Researcher: What is the target?

Modeller: A ChsH2 rubredoxin-like zinc ribbon domain-containing protein from Candidatus Methanollivieraceae, possibly just one domain of it.

Researcher: The target sequence is MMNGGYCEHCGRIFYPERKYTCPYCGSNEMKRIKLPERGRIISYAVKKDKDVVTVVELSNGCRIIGVVKGDRIKRDVKIYKNEEGIIEILKEFDLLEY

The starting design, a 63-residue minibinder, is MIKFKFTKEDKEDFAIILVNQQSEGAKPEKQERILKKFLKYLNSKDEFSLKEIYNYLDKLINQ

Backbone model:
């Protein structure tokens, strides 16, 4: 499924995993972890036509950027990586604004 | 209309996350250079399309 990195120095979790240094603190003390497929949208930046670029925080705290296609966005979401390598939000989930 | 709705800190998080996702495999020095240029781009105007953002980032990666 999707693998990310865990930095043992700063405690941050990131995607994709990195070979050399943590993207947040620059430490080389990292290990690979399996990422959950569920999370919540914590921010969204851009809407054009029907697409929205979002920041999703996965249930383990990893933050990723995914694209929502469609006209309804549910806060609690599931993600997948499409054939082009882009992280997408699954359409069958509706967003409830709180 | 498309607007960037992030605080300054959220813009930095967005940039770090997106650069990491799109420049997988690049050396750390290249990724840092890309990040600095990408942040300058994101701060240069108030509105972006999704395509503009990804196209610009792709240009930075492939230079």
């Amino acid at each position: 499924m999707m693998n990310g990195g865990y930095c043992e120095h700063c405690g941050r979790i990131f995607y994709p995993e990195r070979k050399y240094t943590c993207p947040y603190c620059g430490s080389n003390e990292m290990k690979r972890i399996k990422l959950p497929e569920r999370g919540r949208i914590i921010s969204y930046a851009v809407k054009k036509d029907k697409d929205v670029v979002t920041v999703v925080e996965l249930s383990n705290g990893c933050r990723i950027i995914g694209v929502v296609k469609g006209d309804r966005i549910k806060r609690d979401v599931k993600i997948y990586k499409n054939e082009e390598g882009i992280i997408e939000i699954l359409k069958e989930f509706d967003l409830l604004e709180y | 209309m498309i607007k960037f709705k992030f605080t300054k800190e959220d813009k930095e998080d967005f940039a770090i996350i997106l650069v990491n996702q799109q420049s997988e495999g690049a050396k750390p020095e290249k990724q840092e250079r890309i990040l600095k240029k990408f942040l300058k781009y994101l701060n240069s105007k108030d509105e972006f399309s999704l395509k503009e953002i990804y196209n610009y980032l792709d240009k930075l990666i492939n230079q």

Where is the site?

Modeller: It spans target strands carrying Y44, V53, V55, R63 and I65, and loops carrying Y15, R18 and Y24. All structures and outcomes here are computed, not measured. Each trial alters the best binder so far, the reference.

Researcher: Will I2N, D13E and Q22L let the binder engage the target more strongly?

Modeller: No, about as strongly, by prediction. Binder loop residue 2 gives up packing against target V46, K47 and K48, while the longer E13 in helix 1 pairs with target R12 as well as R63. These effects may cancel. Position 22 stays off the interface.

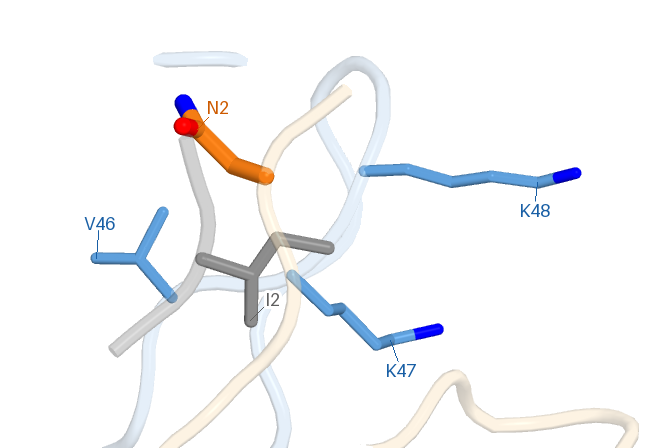
I2N near target V46, K47 and K48, with the old side chain gray, the new orange and target residues blue. Here and below, any dashes link polar atoms that lie close in one sampled model; some don't hold up in repeat predictions, and the text doesn't count them.

Researcher: Does the E12R, Y54F variant hold on more tightly?

Modeller: Seemingly not; its predicted grip stays similar. Binder E12 had no lasting contact, and Y54 in helix 3 only grazed target I65 and V67. The variant's placement is too uncertain to interpret.

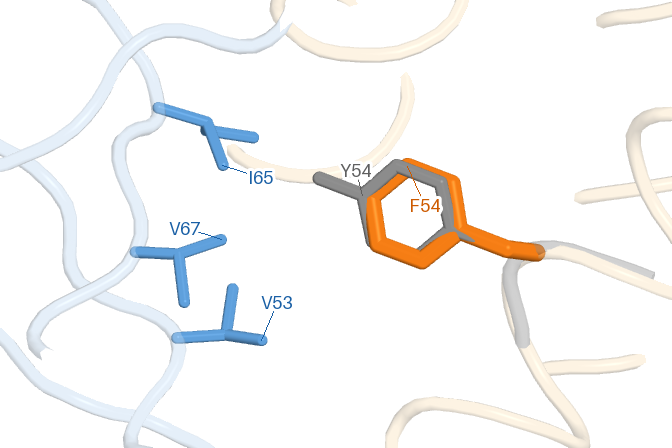
Y54F, laid onto the reference pose, near target V53, I65 and V67.

Researcher: Which direction does affinity move with D13E, Q22L and Y54F?

Modeller: Nowhere; predicted affinity stays put. Binder E13 again bridges target R12 and R63, but the pose shifts: binder F14 leaves target V53, and binder Q31 loses its hydrogen bond to target R18. Neither L22 nor F54 holds a contact.

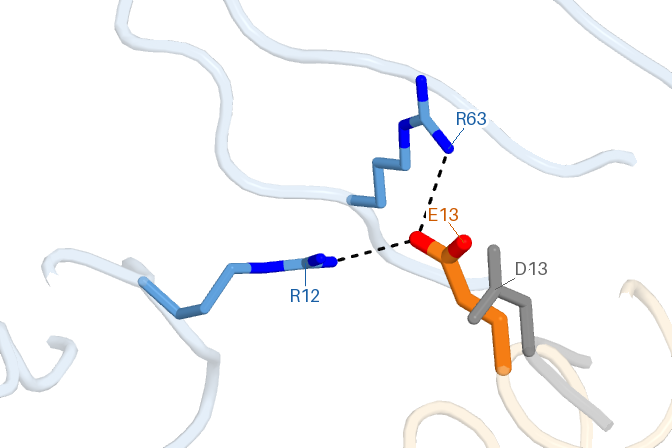
D13E beside target R12 and R63.

Researcher: What happens to binding with F14Y, I16A and E24R?

Modeller: It is predicted to go down. Binder F14 lay against target V53 and I65, I16 against Y24, and E24 against P16. No reliable pose emerges, but an added hydroxyl, a shortened side chain or a reversed charge could each disturb that packing.

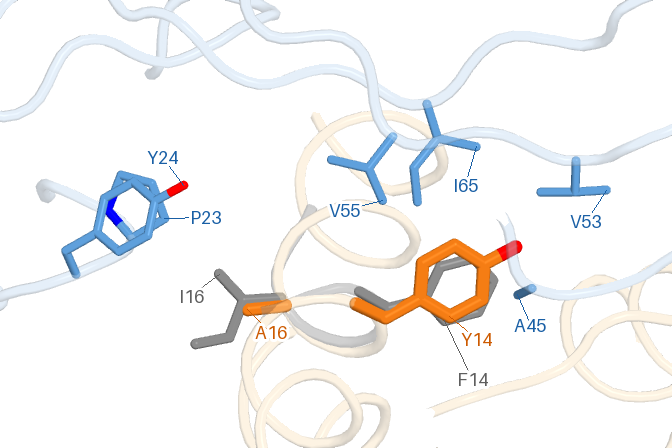
F14Y and I16A, laid onto the reference pose, near target Y24, V53 and I65.

Researcher: Can I17A and Q21H be regarded as beneficial?

Modeller: No, they are predicted to be detrimental. In helix 1, binder I17 covered target R63, I64 and I65, while Q21 touched target Y15 and hydrogen-bonded to the I65 backbone. The new pose is uncertain; alanine probably leaves a gap, and histidine may miss that bond.

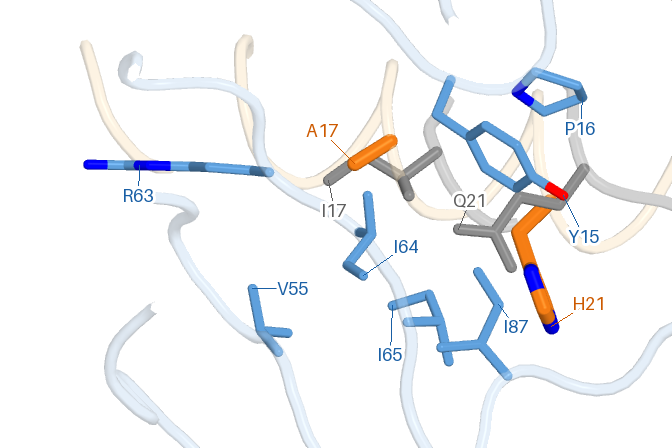
Q21H and I17A near target Y15, R63, I64 and I65.

Researcher: Will I2N, D13E and K51L give stronger engagement?

Modeller: Yes, stronger in the prediction, making this the reference. Binder E13 pairs with target R12 and R63, and binder M1 settles on target Y44, though N2 loses its contacts. Comparison with the first trial points toward L51 in helix 3, but it makes no stable contact and is not tested alone.

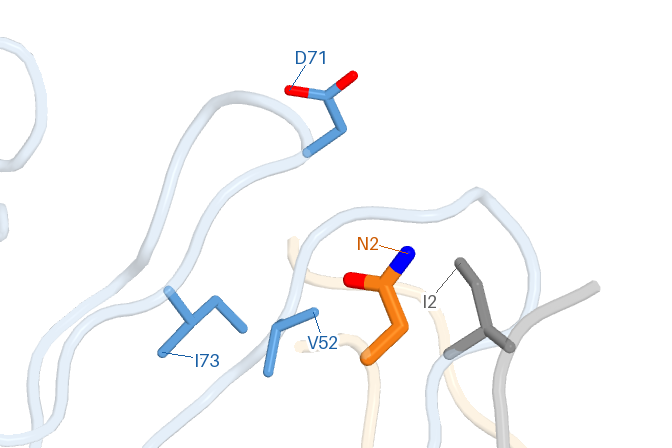
I2N, with the old binder laid onto the new pose, near target V52, D71 and I73.

Researcher: Does the E12R, L18F, F38L, K59E variant hold on more tightly?

Modeller: Seemingly yes, by prediction, and it becomes the reference. Binder R12 now hydrogen-bonds to the target Y24 backbone, and the larger F18 reaches target V55 besides I65. L38 and E59 lie off the interface. The pose shifts, bringing binder L50 onto target S43 and Y44 but drawing binder F14 and I17 off I65, so credit cannot be assigned.

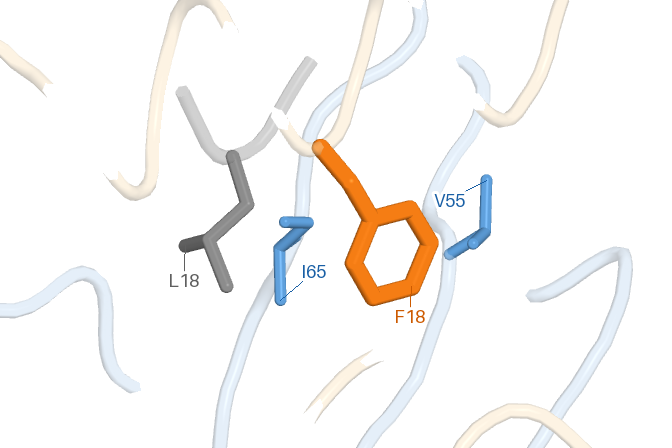
L18F beside target V55 and I65.

Researcher: Which direction does affinity move with E13W and I17Y?

Modeller: Sharply downward, as modelled. Binder E13 paired with target R12, and I17 rested on target R63 and I64. No dependable pose results, but tryptophan cannot form that salt bridge, and both rings may crowd the interface.

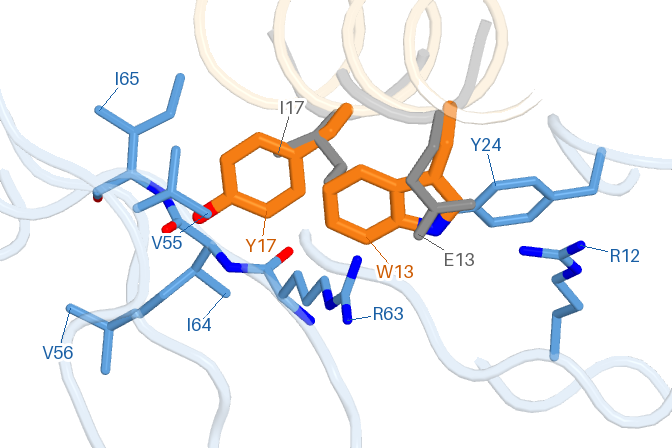
I17Y and E13W, laid onto the reference pose, near target R12, R63 and I64.

Researcher: What happens to binding with M1G, F14L and A26E?

Modeller: It is expected to go up, and all three are kept. Binder G1 brushes target V46, and E26 holds no contact. The smaller L14 only skims target V55, perhaps letting binder I17 regain target I65. Binder F18 loses target V55, however, so the contacts explain little.

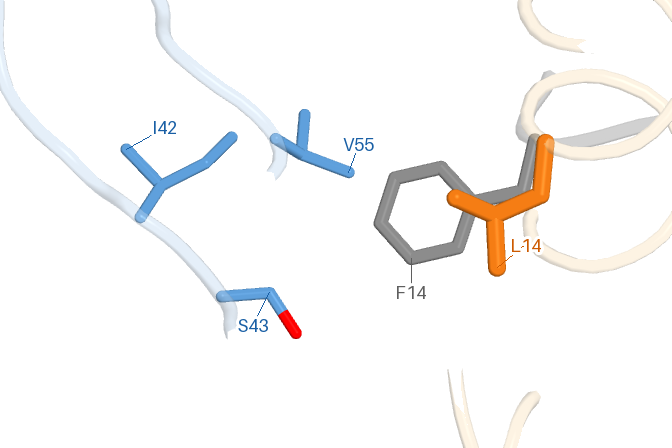
F14L near target I42, S43 and V55.

Researcher: Can N2F and Q21W be regarded as beneficial?

Modeller: No, they are predicted to be highly detrimental. Binder F2 leans on target Y44, which N2 only grazed. W21 still meets target I65 but loses the backbone hydrogen bond and the contact with Y15. Glutamine's slender amide probably suits that spot better.

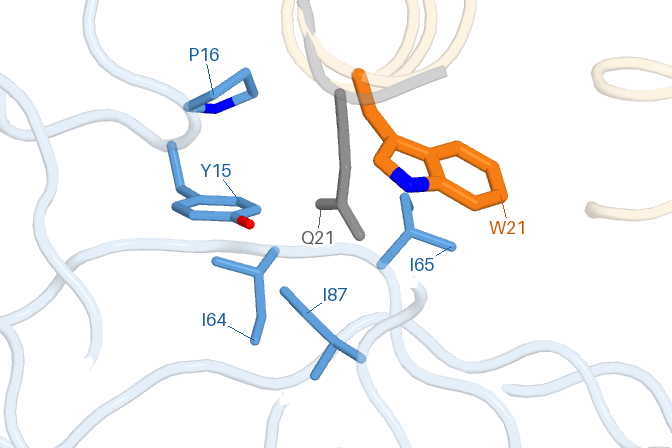
Q21W near target Y15, P16 and I65.

Researcher: Will F48V and N55D let the binder engage more strongly?

Modeller: Yes, more strongly in the model, and both join the reference. Neither binder position, 48 in a loop or 55 in helix 3, touches the target consistently before or after. The contacts don't explain this gain.

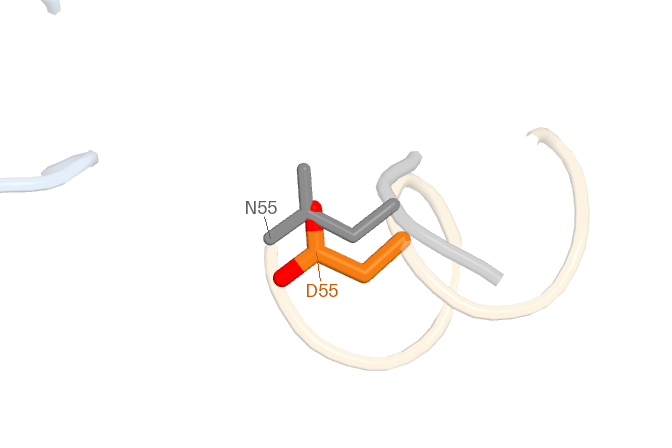
N55D, with no target residue close enough to draw.

Researcher: Does the F4L, I17Y, Y54F variant hold on more tightly?

Modeller: Seemingly not; its predicted grip loosens. Binder Y17 trades target I64 and I65 for V55, F54 eases off target V53, and L4 merely grazes target S43. Binder E13 also loses target R63, and L50 loses V53 and T54. Tyrosine at 17 again looks too bulky.

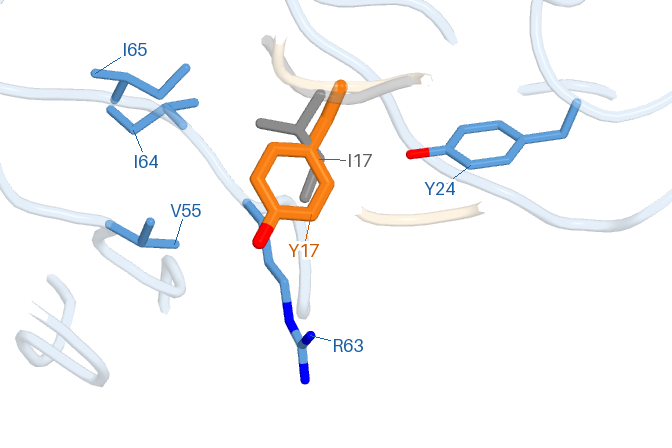
I17Y near target V55, R63, I64 and I65.

Researcher: Which direction does affinity move with L14K, F18Y and L51S?

Modeller: Steeply downward, in the prediction. Binder K14 puts a charge by target V55, Y18 brings a hydroxyl near target I65, and S51 nearly lets go of target K47. Binder R12 also loses its bond to target Y24. Polar groups likely suit this largely hydrophobic surface poorly.

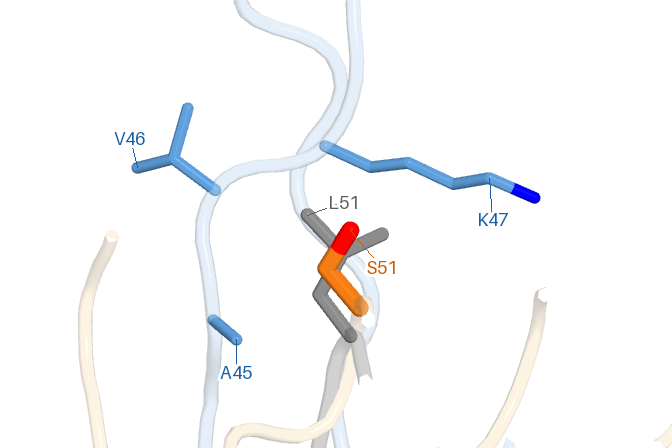
L51S near target A45, V46 and K47.

Researcher: What happens to binding with F4K and Y54F?

Modeller: It is predicted to go up, giving a new reference. Binder K4 skims target I42, S43 and Y44, and F54 touches target V53 more lightly than tyrosine did. The benefit may be indirect: binder N2 gains a hydrogen bond to the target V46 backbone, and L51 nestles against target A45 and V53.

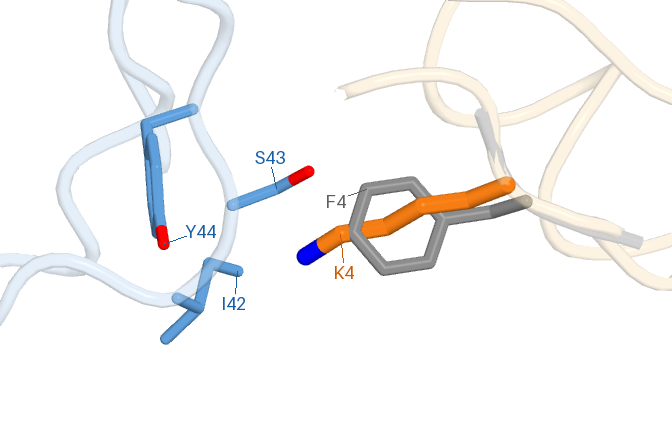
F4K near target I42, S43 and Y44.

Researcher: Can K3E, E9K and Y56K be regarded as beneficial?

Modeller: No, they are detrimental as computed. Binder E3 newly meets target A45, while K9 and K56 stay off the interface. Binder N2 loses target A45 and its bond to V46, and L50 leaves target V53, suggesting that the opening loop is displaced.

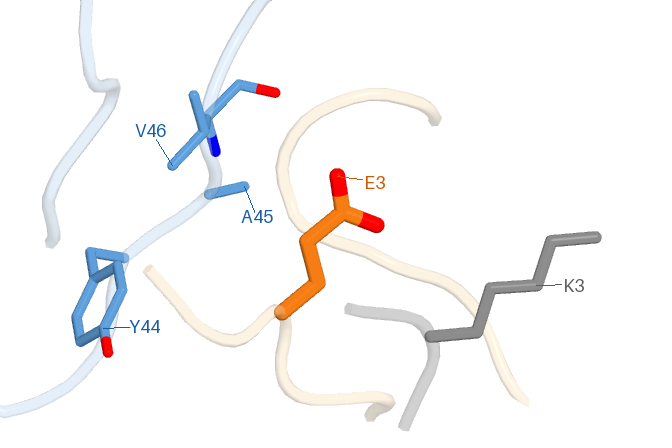
K3E, with the old binder laid onto the new pose, near target Y44, A45 and V46.

Researcher: Will I17V, F18L, Q21L and E24A give stronger engagement?

Modeller: No, far weaker by prediction. Binder I17, F18 and Q21 converged on target I65, and E24 rested on target P16. The variant has no trustworthy pose, but smaller side chains probably thin the packing, and leucine lacks glutamine's hydrogen-bonding amide.

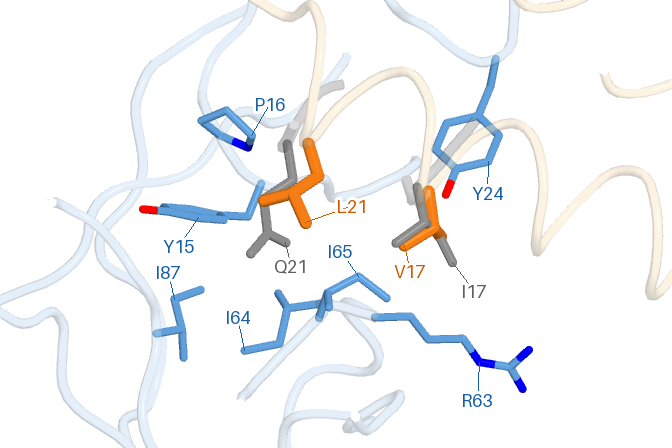
I17V and Q21L near target Y15, R63, I64 and I65.

Researcher: Which design is best overall?

Modeller: The reference reached with F4K and Y54F, predicted to bind far better than the start, with a confidently modelled interface. Its sequence is GNKKKFTKEDKRELAIIFVNQQSEGEKPEKQERILKKLLKYLNSKDEVSLLEIFDYLDELINQ

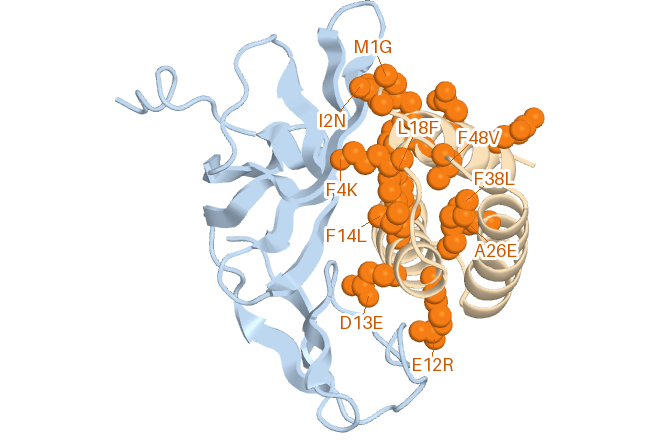
The final complex, with the target pale blue, the binder pale orange and side chains that differ from the start as orange spheres.

Researcher: What does this target want from a binder?

Modeller: The predictions favor a helix centred on target I65, with isoleucine at binder 17, phenylalanine at 18 and glutamine at 21 to bond with the backbone. Binder I16 covers target P23 and Y24, and N20 hydrogen-bonds to target Y15, P16 and R18. At the edges, they favor binder E13 against target R12, with binder R12 and N2 bonding to the target Y24 and V46 backbones. Leucines at binder 50 and 51 cover the strands around target Y44, A45 and V53.

Though changes always came in groups, the predictions argue against shrinking or enlarging binder 17, replacing Q21, losing the acid at 13, or putting polar side chains at 14, 18 and 51.